# Tuning a nanobody against an HMA domain-containing protein

The starting design was a 120-residue nanobody set against the strands and neighbouring loops of an HMA domain-containing protein from Actinomycetes.

Target: MTIQTYRVSGMTCGHCASAVNKELTALDGVADVAVNLETGEVRVASTGPLDDGQVRDAIAEAGFELV

Starting design: QVQLVESGGGLVQAGGSLRLSCAASGFTSSIAAMAWYRQAPGKQRELVAAIFSNGRTKYADFVKGRFTISRGNAKNTVYLQMNSLSVEDTAVYYCATIVREGNRLLDEYWGQGTQVTVSS

Modelled complex:
């Protein structure tokens, strides 16, 4: 497995973390997502490398922006 | 300290079966996922099967229904039942796990590998 780290802007509340978690977990192969609201860092554990375009689209669907 | 102990590898004739086991110990947090990977000489390490904390499973296309991943009752052990083995399944099989520590930390751990050799 691999862990990839992304920075997401616009997350200002705890419900934001849930939205991001939901959208990223829907991607194929995603095992878990950890969201740090203090830094905007999102760690994604997956069975293999994730396509950055798919991650960007998932973050946009959650209402935020991948930095 | 999380430790992964793999067992069940060995030599088997084509068409035979093996059951691999991986026991995780030393964790004080939750295990988010456990998986099996394999690497044959000259090839890249590849996913075989994964099982997630919610019970979802993922299998590589080459498995074609021959292998089954499962978790033990204690949830810290993962098994790989391997049926209808062929020479192409010969590889070192590695256990991997993702451990969640709180809401912000994810860590990955790997076992040392167990050799599976399928003879004709």
């Amino acid at each position: 497995m691999t862990i990839q780290t992304y920075r997401v802007s616009g997350m200002t509340c705890g419900h934001c973390a849930s939205a991001v978690n939901k959208e990223l977990t829907a991607l194929d192969g995603v095992a878990d997502v950890a969201v740090n609201l203090e830094t905007g860092e999102v760690r994604v554990a997956s069975t293999g490398p994730l396509d950055d375009g798919q991650v960007r689209d998932a973050i946009a669907e959650a209402g935020f922006e991948l930095v | 300290q999380v430790q992964l102990v793999e067992s069940g590898g060995g030599l088997v004739q084509a068409g035979g079966s093996l059951r691999l086991s991986c026991a995780a110990s030393g964790f004080t947090s939750s295990i988010a996922a456990m998986a099996w990977y394999r690497q044959a000489p000259g090839k890249q390490r590849e996913l075989v099967a994964a099982i997630f904390s919610n019970g979802r499973t993922k299998y590589a296309d080459f498995v074609k229904g021959r292998f089954t991943i499962s978790r033990g009752n204690a949830k810290n052990t993962v098994y790989l039942q391997m049926n209808s083995l062929s020479v192409e399944d010969t590889a070192v099989y590695y256990c991997a796990t993702i451990v969640r520590e709180g809401n912000r930390l994810l860590d990955e751990y790997w076992g040392q590998g167990t050799q599976v050799t399928v003879s004709s």

All structures and binding effects here were computed, not measured. Numbering runs sequentially along each chain rather than following an antibody scheme.

Binder residues A33, Y37, I98 and E108 gathered around the target's N-terminal M1, while binder F52 lay against target G29, A31 and T47. The binder's K58, R100 and R104 formed salt bridges with target D28, D32 and E38, respectively. Each variant was built from and compared with the reference, the best design so far.

## 1. I98R, L106I

With I98R and L106I in CDR3, predicted binding was far weaker, and the starting design remained the reference. Binder I98 had rested against target M1, I3 and A45, and binder L106 against target D32 to A34 and R43. The variant could not be placed reliably. A charge in I98's nonpolar surroundings is a plausible cause, though neither mutation was isolated.

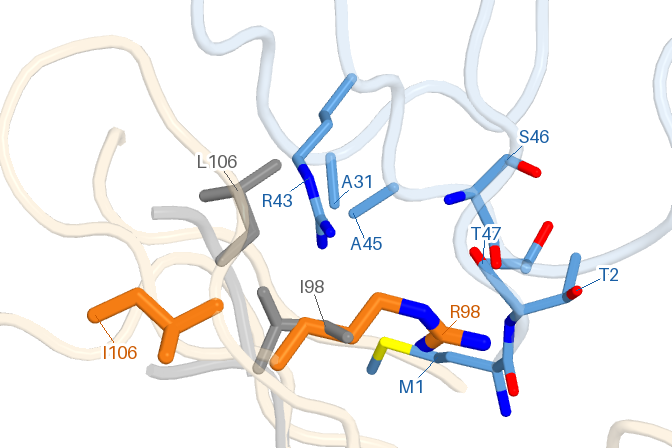
I98R and L106I overlaid on the earlier pose near target M1, R43 and A45, with old side chains gray, new ones orange and target residues blue. Only one of the repeated predictions is pictured each time, with dashes for its possible hydrogen bonds; the text goes by what most predictions agree on, which may be fewer bonds.

## 2. A32V, A33V

The CDR1 pair A32V and A33V ranked higher and became the reference. Binder V32 still met target D32, while V33 reached target A31 as well as M1. Binder A96 gained contact with target M1, although L106 left target D32 to A34. Modestly larger nonpolar side chains probably filled spare room.

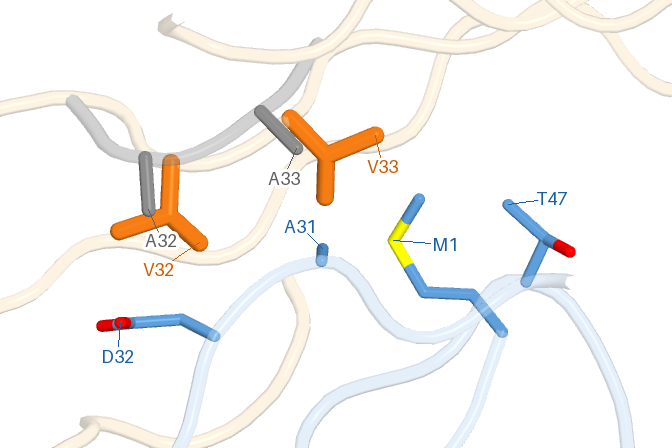
A32V and A33V beside target M1, A31 and D32.

## 3. R56N, I98Y, R100Y

Combining R56N, I98Y and R100Y sent computed binding sharply down. In the reference, the binder's R56 and R100 had hydrogen-bonded to the target backbone at V30 and V33, and R100 had paired with target D32. No dependable pose emerged. Losing those bonds, or forcing a ring into I98's space, could have been responsible.

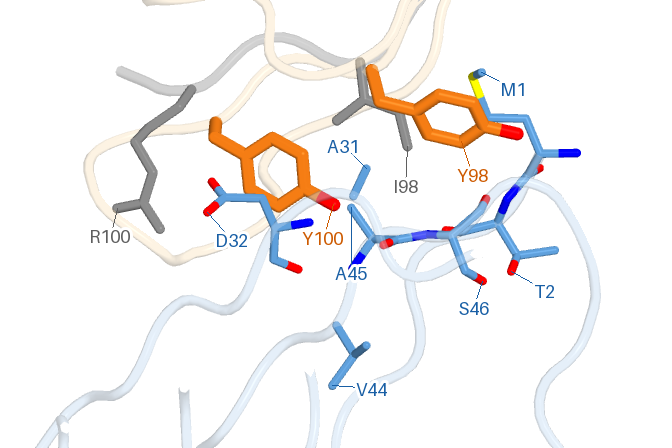
I98Y and R100Y superimposed on the earlier pose, near target M1, D32 and A45.

## 4. K58R

K58R in CDR2 left predicted binding essentially unchanged and was not kept. Arginine preserved the salt bridge to target D28, touched target G29 and hydrogen-bonded to target T47. Extra contacts thus did not guarantee a higher rank.

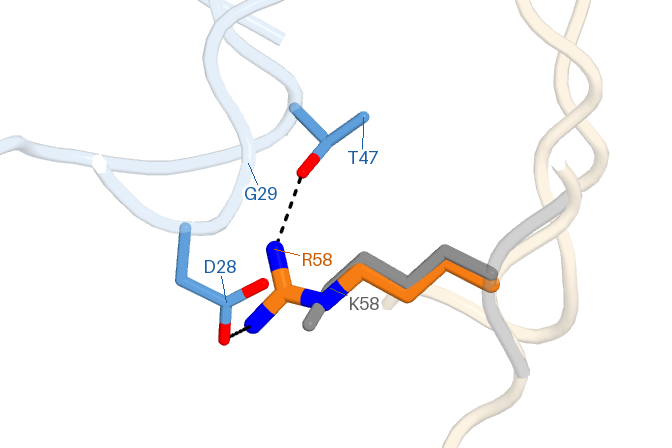
K58R with target D28, G29 and T47.

## 5. A35W

A35W in CDR1 made the nanobody far less likely to bind, by the model. The alanine had only grazed target M1, and with tryptophan the complex had no trustworthy arrangement. There was presumably too little room for so large a ring system.

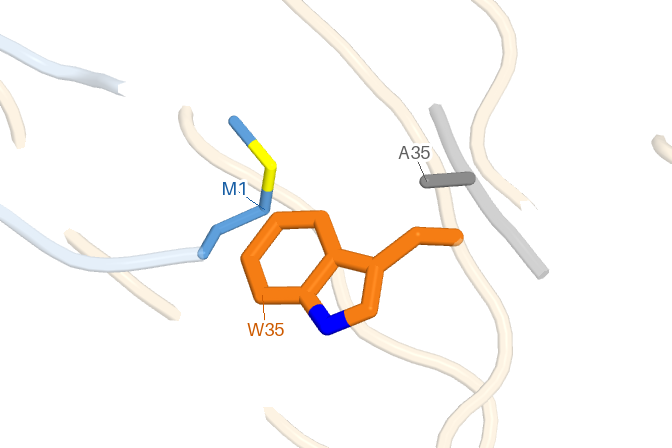
A35W next to target M1.

## 6. V32N

The modelled interaction got weaker with V32N. Binder V32 had packed against target D32, whereas asparagine hydrogen-bonded to it. Polar groups must shed water to pair up, so the new bond may not have repaid that cost and the lost packing.

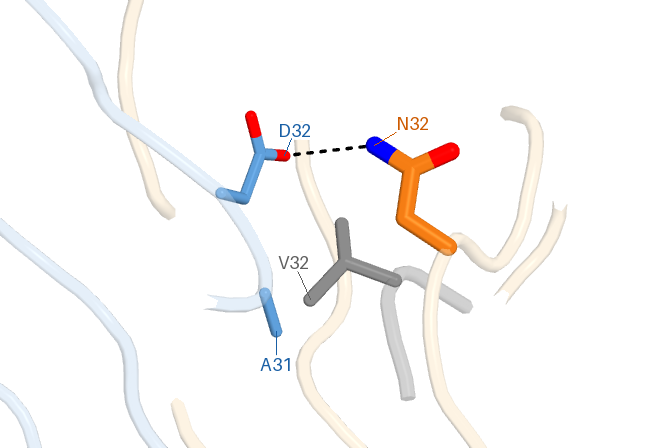
V32N facing target A31 and D32.

## 7. V33W, I98K, L105V

The variant carrying V33W, I98K and L105V ranked far lower. Binder V33 and I98 had both contacted target M1, while binder L105 had lain across the target's strands with a backbone hydrogen bond to target R43. No reliable placement was found, leaving crowding, buried charge and shortened reach all as possible causes.

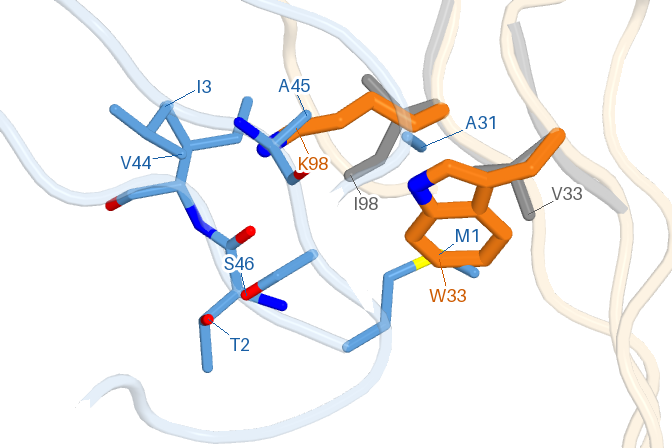
V33W and I98K laid over the earlier pose, around target M1, I3, A31 and A45.

## 8. K58Q, R100W, E108P

Together, K58Q, R100W and E108P made predicted binding stronger, and all were carried into the new reference. Binder Q58 exchanged the salt bridge with target D28 for a hydrogen bond to target T47. In CDR3, W100 also gave up a salt bridge, but hydrogen-bonded to target D32 and covered target D32 to A34. Binder P108 touched target T2 as well as M1.

Tryptophan offers both a broad face and a hydrogen-bond donor, which may suit this strand, but the gain cannot be assigned to one mutation.

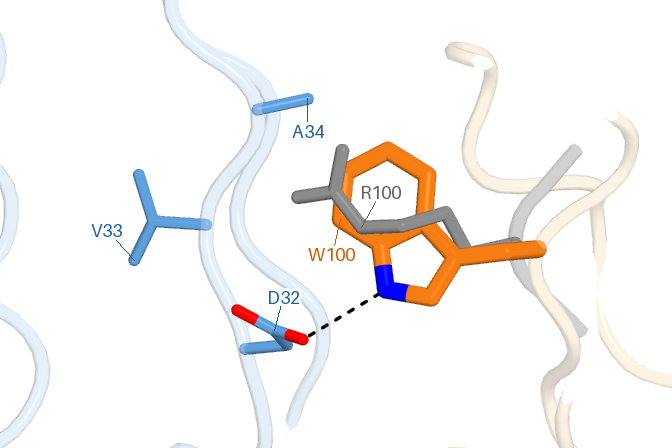
R100W alongside target D32, V33 and A34.

## 9. V33L, F52L

Computed binding went down with V33L and F52L. Binder L33 kept valine's partners, but in CDR2, L52 retained only target A31, losing G29 and T47. Binder R56 also lost its bond to the target backbone. This suggests that leucine could not replace the flat ring, although L33 may have contributed.

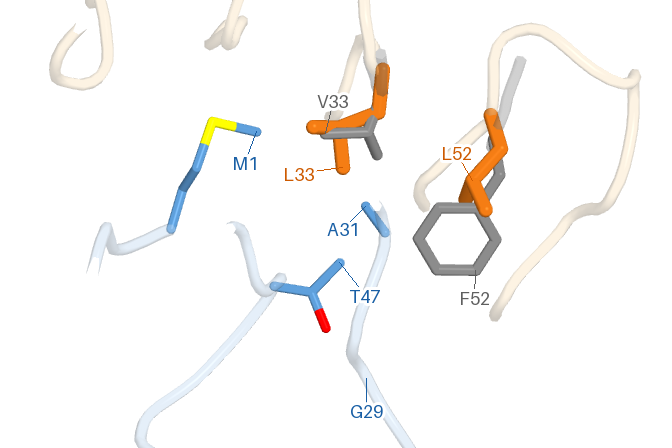
V33L and F52L near target M1, G29, A31 and T47.

## 10. V33L, F52D

Pairing V33L with F52D made the modelled interaction much weaker. Binder L33 additionally reached target T47, but D52 merely brushed target A31. Only position 52 differed from the previous variant, so the steeper fall points to aspartate, probably too short and too charged for the surface phenylalanine had covered.

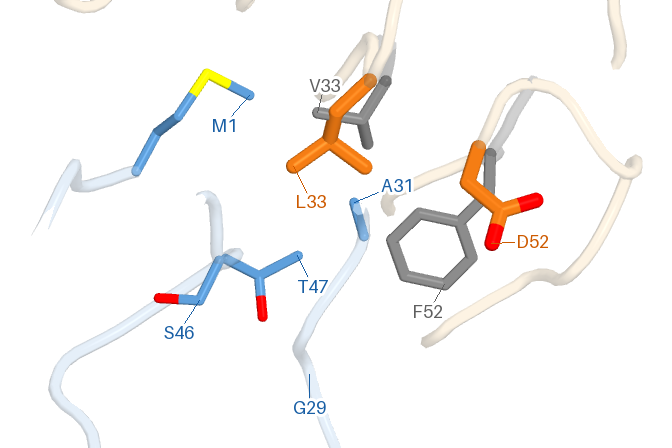
V33L and F52D with target M1, G29, A31 and T47.

## 11. L105F

On its own, L105F in CDR3 ranked lower. Phenylalanine kept leucine's contacts with target I3 and D32 to A34 and added packing against target R43 and A45, but lost the backbone hydrogen bond to R43. Binder V32, D107 and P108 also lost contacts, so accommodating the ring may have shifted the wider interface.

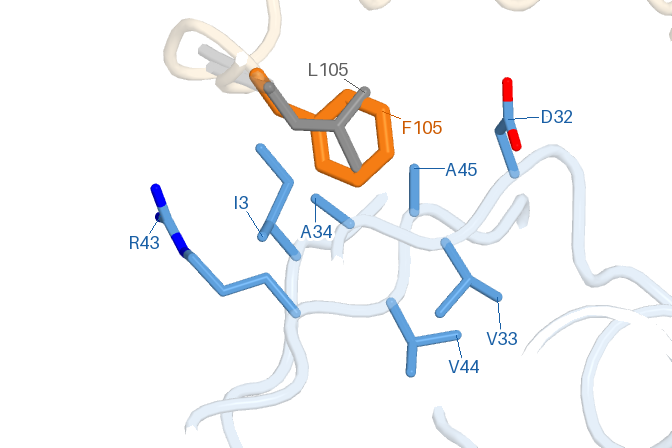
L105F among target I3, D32 to A34, R43 and A45.

## 12. V33D

By the model, V33D left the design much less likely to bind. Binder V33 had nestled against target M1 and A31, and with aspartate no credible pose was found. Burying a carboxylate against these nonpolar residues was probably too costly.

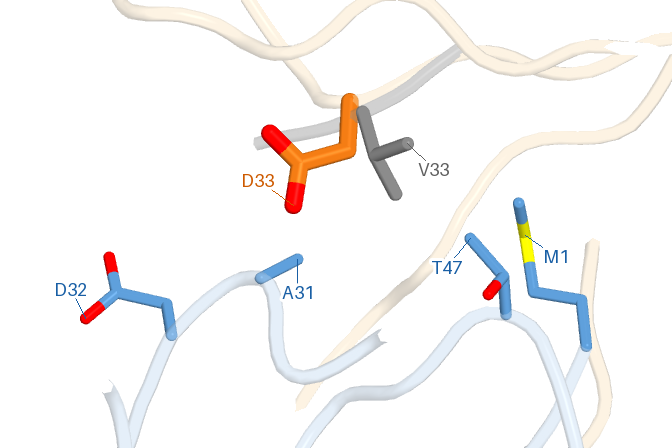
V33D mapped onto the earlier pose, beside target M1, A31 and D32.

## 13. R56K, I98L, L105R

Predicted binding became far weaker after R56K, I98L and L105R. Unlike their predecessors, binder K56 and R105 made no lasting contact with the target, and L98 kept target M1 but lost I3 and A45. Binder W100 also lost its hydrogen bond to target D32. The losses were too widespread to blame one mutation.

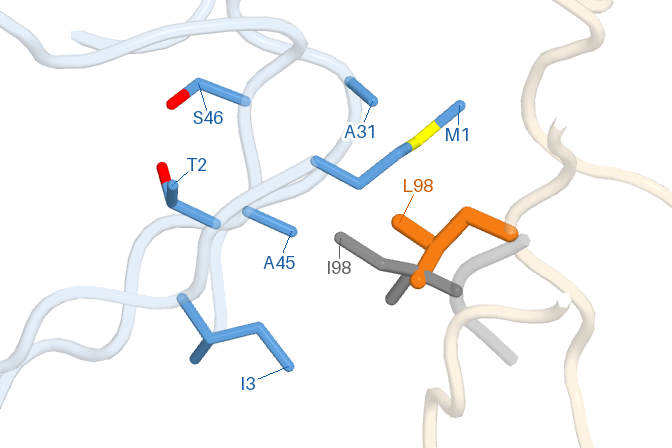
I98L near target M1, I3 and A45.

## 14. I98V, L106V, P108L

The CDR3 mutations I98V, L106V and P108L drove computed binding far down. The shorter V98 no longer reached target I3, though L108 now did, and V106 stayed marginal. Binder L105 lost target I3 and V33, and binder D107 lost its salt bridge. All the new side chains were nonpolar, suggesting that shape mattered too.

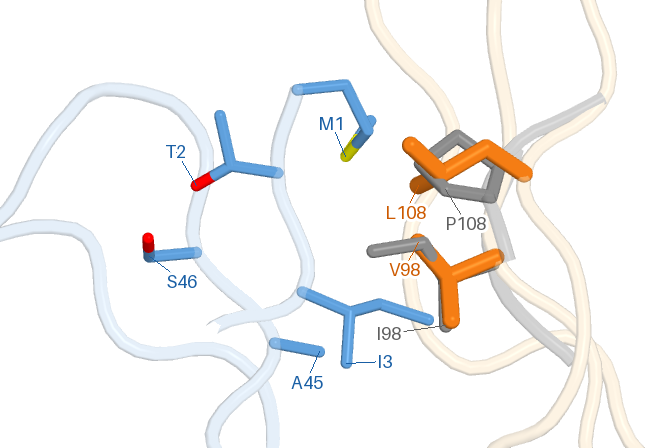
I98V and P108L around target M1, T2, I3 and A45.

## 15. P108I

P108I alone weakened the modelled interaction. Isoleucine added target I3 to proline's contacts with target M1 and T2, but binder I98 and L105 both lost their hold on I3. It may have displaced its neighbours, or the loop may have depended on proline's rigidity.

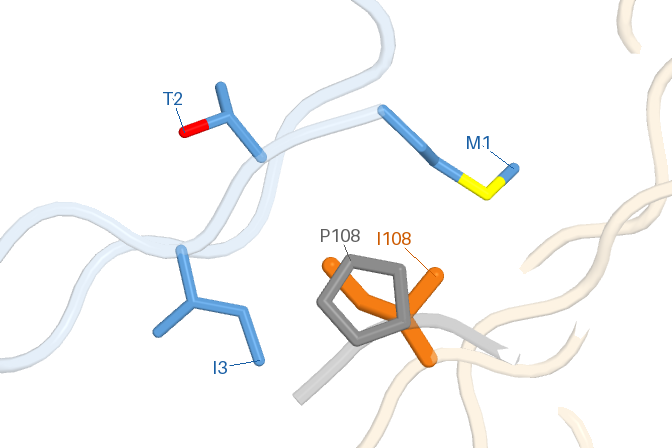
P108I beside target M1, T2 and I3.

## 16. D107G

With D107G in CDR3, the variant ranked higher and became the reference. The salt bridge to target R43 disappeared, and glycine only skimmed target I3. Binder L105 gained packing against target R43 while losing I3 and D32. These contacts do not readily explain the gain; glycine's flexibility may have let the loop settle.

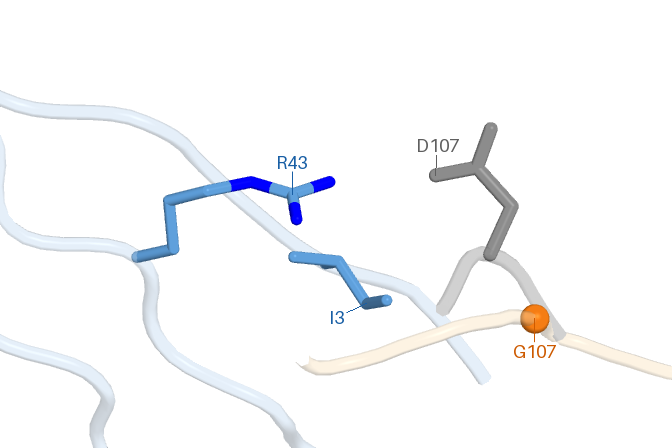
D107G with target I3 and R43.

## The final design

Variant 16 was the best overall and ranked far higher than the start. It carried A32V, A33V, K58Q, R100W, D107G and E108P, and its interface was predicted with confidence.

Final design: QVQLVESGGGLVQAGGSLRLSCAASGFTSSIVVMAWYRQAPGKQRELVAAIFSNGRTQYADFVKGRFTISRGNAKNTVYLQMNSLSVEDTAVYYCATIVWEGNRLLGPYWGQGTQVTVSS

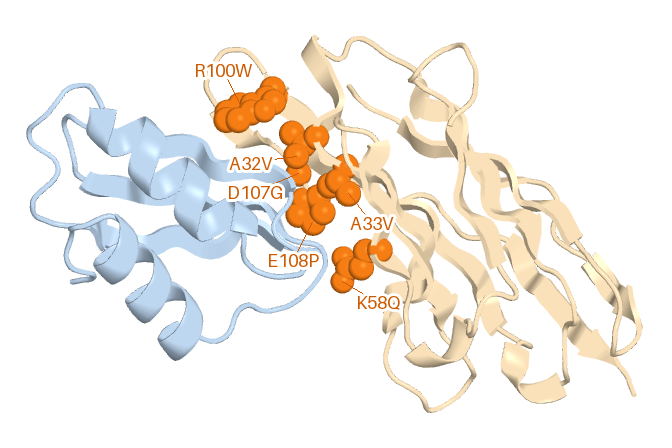
The final complex, with the target pale blue, the binder pale orange and side chains that differ from the start as orange spheres.

## What this target wants from a binder

The predictions favor a close, mostly nonpolar fit around target M1, supplied by binder V33, Y37, A96, I98, P108 and W110. Binder positions 32 and 33 appear to suit valine, 35 a small residue and 108 proline. Every variant that replaced I98 ranked far lower, though each carried other mutations too.

Beyond that cluster, they favor an aromatic ring at binder 52 over target G29, A31 and T47, and leucine at binder 105 with its backbone bond to target R43. Binder W100 along target D32 to A34 and binder Q58 bonded to target T47 were favored as a group with P108. Glycine was preferred to aspartate at binder 107, and the salt bridges from positions 58, 100 and 107 were dispensable in the model.

The predictions argue against aspartate at binder 33 or 52, asparagine at 32, great bulk at 35, and larger side chains at 105 or 108 that gain contacts at their neighbours' expense.